# Substitutions in an antibody Fv against DJ1C

The target is Protein DJ-1 homolog C (DJ1C) from Arabidopsis thaliana.

Target sequence: KKVLVPIGYGTEEIEAVVLVDVLRRAGADVTVASVEQKLEVEGSSGTRLLADVLISKCADQVYDLVALPGGMPGAVRLRDCEILEKIMKRQAEDKRLYGAISMAPAITLLPWGLLTRKRTTGHPAFFGKLPTFWAVKTNIQISGELTTSRGPGTSFQFALSLAEQLF

Starting Fv, with heavy (HC) and light (LC) chains each numbered sequentially: VH: EVQLVQSGAEVKKPGASVKVSCKASGYTFTSYYIHWVRQAPGQGLEWIGGINPSGGYTWYRRKFQGRVTMTADTSTSTVYMELSSLRSEDTAVYYCAREPYYFSGWDYWGQGTLVTVSS VL: DVQVTQSPSSLSASVGDRVTITCRSSQSLLYSSGKTYLSWYLHKPGKAPQLLIYEVSNRFSGVPDRFSGSGSGTDFTLTISSLQPEDFATYYCQQSYSTPYTFGQGTKVEIK

All structures and binding outcomes here are computed predictions, and experiments might show something different.

## Round 1: HC G55K, W59F, F103D and LC S96Y, S98E

In a phrase, the prediction for these five substitutions is far better binding, and they become the running best. In CDR-H3, HC Phe103 has no lasting contact, whereas Asp103 forms a salt bridge with target Lys57 and a hydrogen bond with target Ser56. In CDR-L3, LC Glu98 trades serine's packing on target Ile83 for packing on target Ala59 and a salt bridge to target Lys86.

In CDR-H2, HC Lys55 reaches target Leu50 and pairs with target Asp52, which glycine does not, while HC Phe59 keeps tryptophan's place against target Val53 and Lys57. LC position 96 stays out of contact. Charge pairing plausibly drives the gain, but no single substitution can be credited.

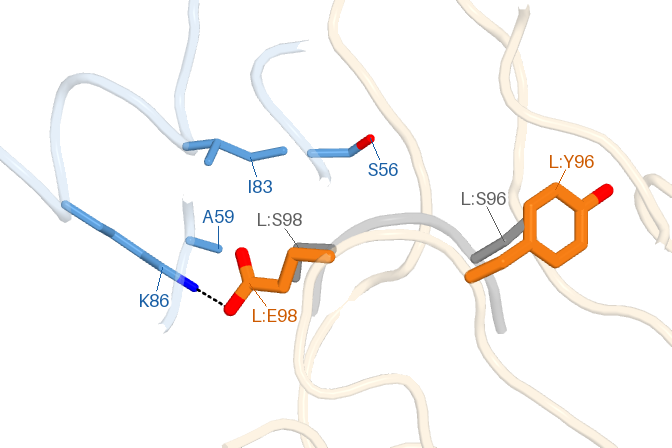
LC S98E and S96Y, with old side chains gray, new ones orange, and target Ser56, Ala59, Ile83 and Lys86 blue. Only one of the repeated predictions is pictured each time, with dashes for its possible hydrogen bonds; the text counts only contacts that most of the models share.

## Round 2: LC Q27W and T99R

It seems that LC Q27W and T99R, placed in the running best, are very unfavorable to predicted binding, so both are dropped. Beforehand, LC Gln27 in CDR-L1 hydrogen-bonds to target Lys86. LC Thr99 in CDR-L3 bonds to target Asp60 and the backbone of target Ser56, Lys57 and Ala59. The variant cannot be placed reliably on the target. Arginine may be too long for threonine's close fit, though tryptophan could share the blame.

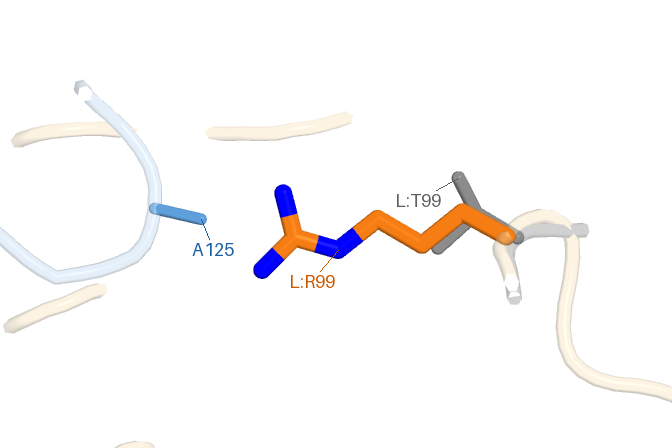
LC T99R with target Ala125, the old binder overlaid on the new pose.

## Round 3: HC K55S and LC S33Y

Against the running best, HC K55S with LC S33Y is predicted to leave binding about unchanged, and the pair is not kept. HC Ser55 only grazes target Asp52, losing the salt bridge and the packing on target Leu50. In CDR-L1, LC Tyr33 loses serine's contact with target Gln37, while HC Tyr33 gains packing on target Val53. The HC Lys55 salt bridge therefore looks dispensable.

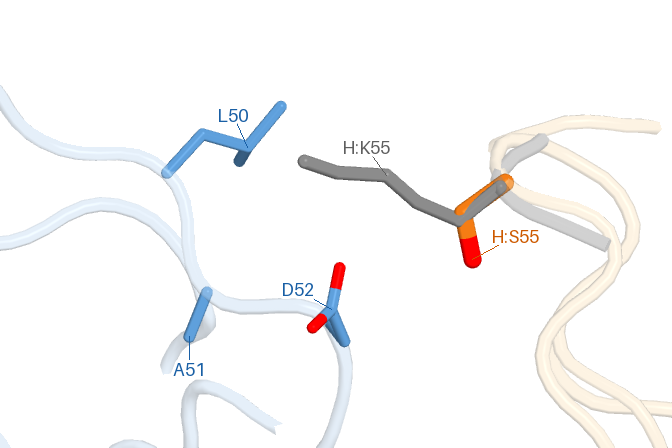
HC K55S beside target Leu50, Ala51 and Asp52.

## Round 4: HC S31D, K55S and LC S32N

The variant with HC S31D, HC K55S and LC S32N is expected to bind about equally, so the running best stands. HC position 31, in CDR-H1, makes no lasting contact either way. HC Ser55 again gives up the salt bridge, and HC Tyr33 again meets target Val53. In CDR-L1, LC Asn32 hydrogen-bonds to the backbone of target Asp80, which serine only brushes. Hydrogen bonds from HC Gln65 to target Gln61 and LC Tyr97 to target Glu82 disappear, so gains and losses may cancel.

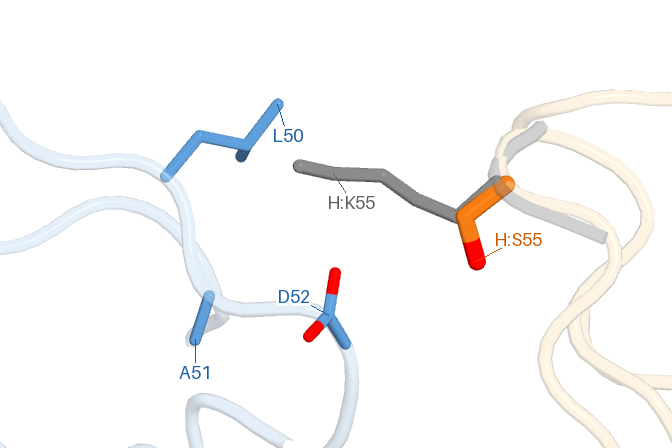
HC K55S with target Leu50, Ala51 and Asp52.

## Round 5: LC T99L

Predicted outcome of LC T99L: it greatly destabilizes the complex and is discarded. No dependable pose emerges to show leucine's contacts, but this lone substitution isolates the importance of LC Thr99. Leucine is larger and lacks a hydroxyl, which probably suits the polar backbone of target Ser56 to Asp60 poorly.

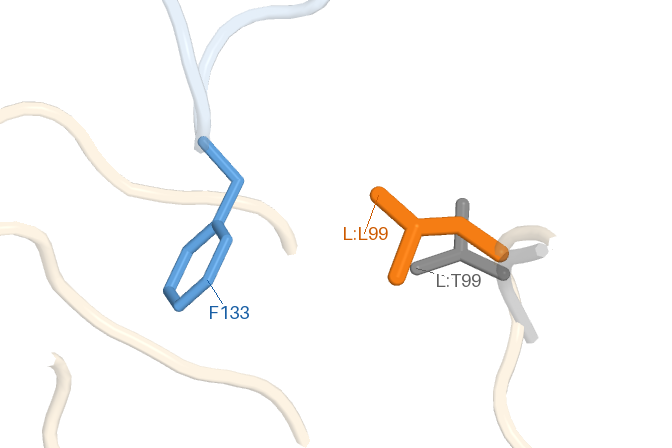
LC T99L with target Phe133, the old binder overlaid on the new pose.

## Round 6: HC K55S and LC S32T

Summed up briefly, HC K55S with LC S32T is predicted to be slightly better, and it becomes the running best. Where LC Ser32 only skims target Asp80, Thr32 bonds to that residue's backbone and packs against target Glu82. HC Ser55 behaves as before. Since the earlier combinations containing it are neutral, threonine's extra methyl group may supply the small gain, although it is not tested alone.

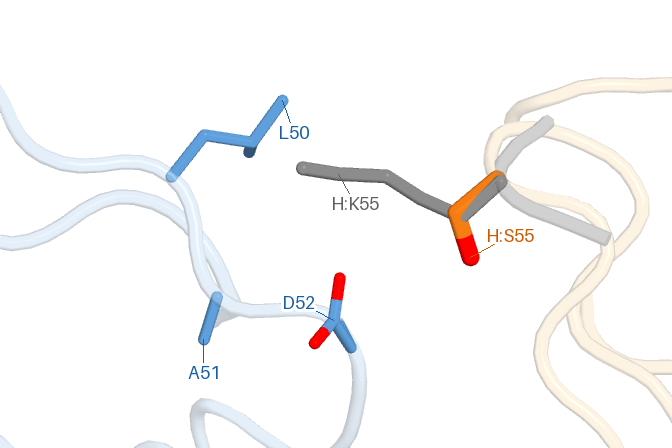
HC K55S near target Leu50, Ala51 and Asp52.

## Round 7: LC T32S and T99I

It seems that LC T32S and T99I together are unfavorable to modelled binding, and the running best stays. LC Ile99 keeps the backbone-to-backbone bond with target Ser56 and rests against target Lys57, Ala59 and Gln61, but threonine's other hydrogen bonds vanish. LC Ser32 retains only packing on target Asp80. Elsewhere, HC Tyr57 loses contacts with target Thr31 and Asp52, and LC Asp1 nears the like-charged target Asp60. Isoleucine branches as threonine does, which may preserve the pose without replacing the hydroxyl.

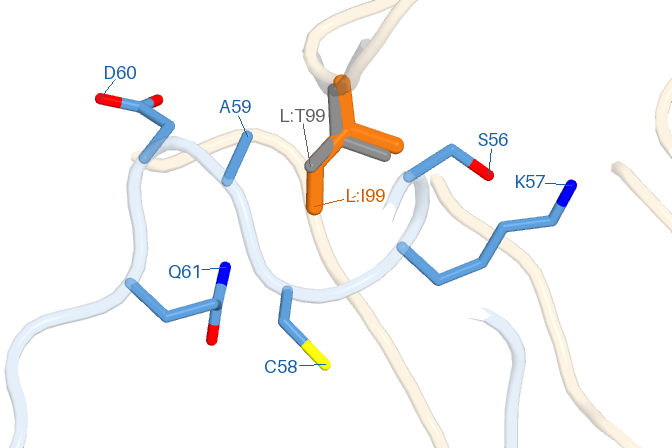
LC T99I alongside target Ser56 through Gln61.

## Round 8: LC T32S and T36N

Against the running best, LC T32S with T36N is predicted to give much the same binding, and neither is retained. LC Ser32 exchanges threonine's contacts for a hydrogen bond from its own backbone to target Glu82. LC position 36, also in CDR-L1, stays clear of the target. Any advantage of LC Thr32 over serine appears small.

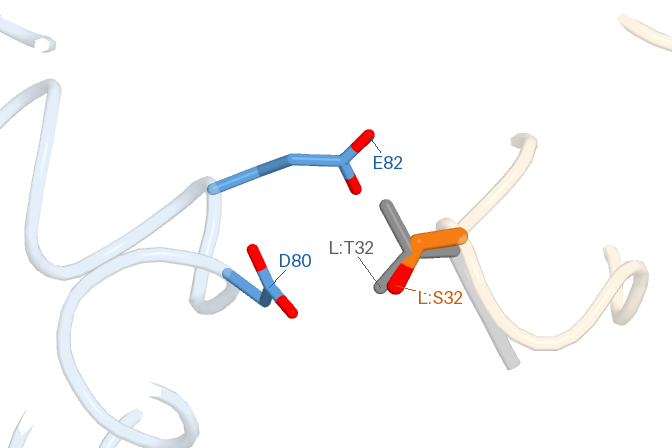
LC T32S with target Asp80 and Glu82.

## Round 9: LC T32S and E55Y

The LC T32S and E55Y variant is expected to bind worse than the running best and is set aside. LC Ser32 loses the bond to target Asp80 and the packing on target Glu82. In CDR-L2, LC Tyr55 just reaches target Gln37, where glutamate has no lasting contact. HC Tyr57 loses its hold on target Thr31 and Asp52, as does HC Tyr102 on target Gln37. New contacts from HC Arg62 and LC Ser33 apparently do not compensate. Since LC T32S is tolerated in round 8, an indirect effect of LC E55Y is plausible.

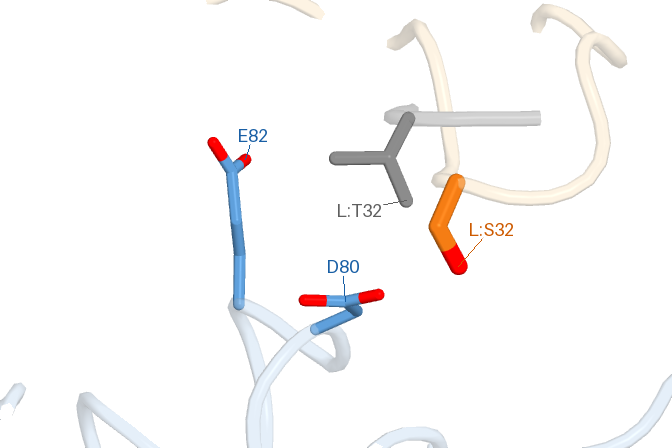
LC T32S beside target Asp80 and Glu82.

## Round 10: LC Q27E and Y31R

Computed outcome of LC Q27E with Y31R: the pair stabilizes the complex and enters the running best. LC Glu27 turns a hydrogen bond with target Lys86 into a salt bridge. Also in CDR-L1, LC Arg31 gives up tyrosine's packing on target Ile83 and only brushes target Gln37, Ser56, Glu82 and Ile83. LC Thr32 gains hydrogen bonds to target Glu82 as LC Tyr97 loses its own. Better charge matching around target Lys86 and Glu82 may explain the gain, but the two substitutions cannot be separated.

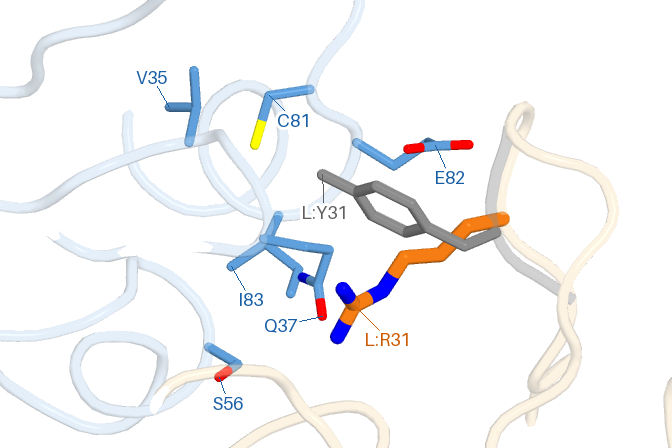
LC Y31R with target Val35, Gln37, Ser56, Cys81, Glu82 and Ile83.

## Round 11: HC R61N and LC E27Q, T32S

In short, the prediction for HC R61N with LC E27Q and T32S is slightly worse, so none is kept. LC Gln27 loses the salt bridge to target Lys86, and framework HC Asn61 loses arginine's faint contact with target Asp60. LC Ser32 still hydrogen-bonds to target Glu82 and adds a bond to the target Asp80 backbone, but lacks threonine's packing. Weaker charge attraction could account for the small decline.

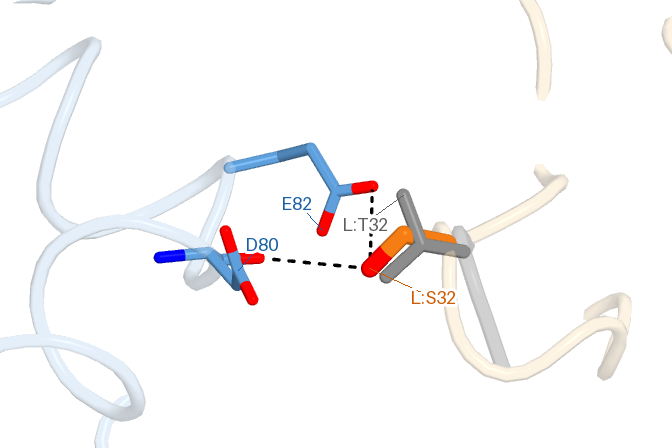
LC T32S near target Asp80 and Glu82.

## Round 12: LC R31F

It seems that LC R31F, placed in the running best, is highly unfavorable to predicted binding, and arginine stays. The variant has no trustworthy pose, and the light contacts of LC Arg31 do not explain so large a loss. Tyrosine is accommodated here in earlier designs, so the ring alone is an unlikely cause. The position may need a polar or charged tip.

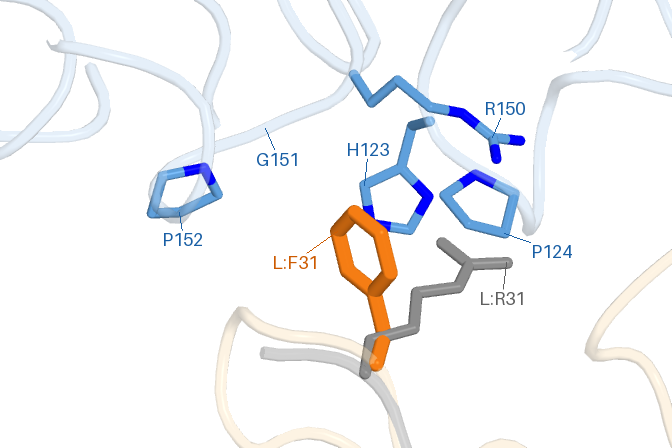
LC R31F with target His123, Pro124, Arg150, Gly151 and Pro152, the old binder overlaid on the new pose.

## Round 13: HC H35D and F59T

Against the running best, HC H35D with F59T is predicted to make a far poorer binder, and both are rejected. HC Thr59 loses phenylalanine's packing on target Val53 and Lys57, leaving only glancing contacts. In CDR-H1, HC Asp35 remains as marginal to target Lys57 as histidine, forming no salt bridge. HC Tyr33 loses target Val53 and Leu54, and HC Tyr57 loses target Asp52, although HC Tyr101 and Tyr102 settle against target Leu54. Removing the ring may loosen this aromatic patch, but the added charge could also contribute.

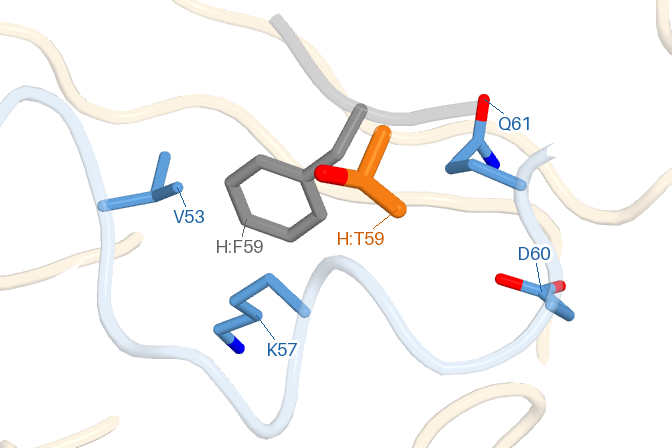
HC F59T with target Val53, Lys57, Asp60 and Gln61.

## Round 14: LC T32K

The LC T32K variant is expected to bind about as well as the running best, so threonine remains. LC Lys32 gains a salt bridge with target Asp80 and keeps the packing and backbone bond to target Glu82, but loses threonine's side-chain hydrogen bond there. This looks like an even trade.

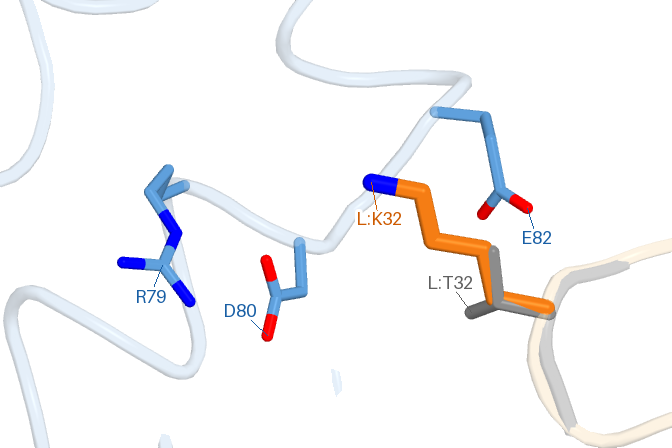
LC T32K with target Arg79, Asp80 and Glu82.

## The best design and what DJ1C favors

The overall best is the round 10 design, carrying HC G55S, W59F and F103D with LC Q27E, Y31R, S32T, S96Y and S98E. It is predicted to bind far better than the start, with a confidently modelled interface.

Final sequence: VH: EVQLVQSGAEVKKPGASVKVSCKASGYTFTSYYIHWVRQAPGQGLEWIGGINPSSGYTFYRRKFQGRVTMTADTSTSTVYMELSSLRSEDTAVYYCAREPYYDSGWDYWGQGTLVTVSS VL: DVQVTQSPSSLSASVGDRVTITCRSSESLLRTSGKTYLSWYLHKPGKAPQLLIYEVSNRFSGVPDRFSGSGSGTDFTLTISSLQPEDFATYYCQQYYETPYTFGQGTKVEIK

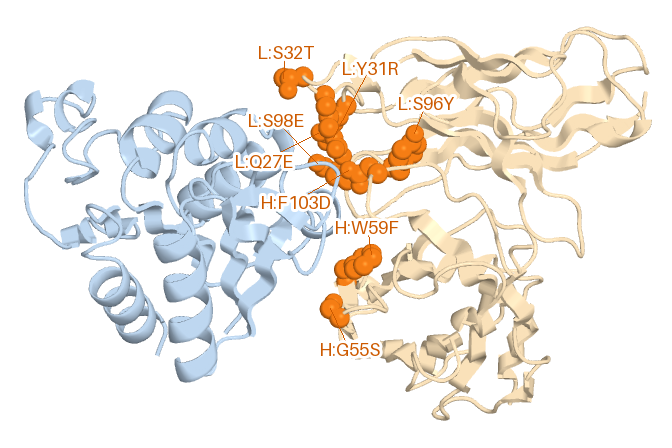
The final complex, with the target pale blue, the binder pale orange and side chains that differ from the start as orange spheres.

The predictions favor acidic partners for the target's lysines: HC Glu99 and Asp103 for target Lys57, and LC Glu27 and Glu98 for target Lys86. They strongly favor the small, hydroxyl-bearing LC Thr99 along target Ser56 to Asp60, with LC Tyr101 bonding nearby. The favored interface also keeps aromatic rings at HC 33, 57 and 59 around target Val53, and at LC 97 against target Ile83.

LC 31 appears to need a polar tip, as in arginine or tyrosine. LC 32 accepts several polar residues near target Asp80 and Glu82, and HC 55 needs no salt bridge. The predictions argue against larger or hydrophobic replacements at LC 99 and phenylalanine at LC 31. They also disfavor HC H35D combined with F59T and, less certainly, LC E55Y.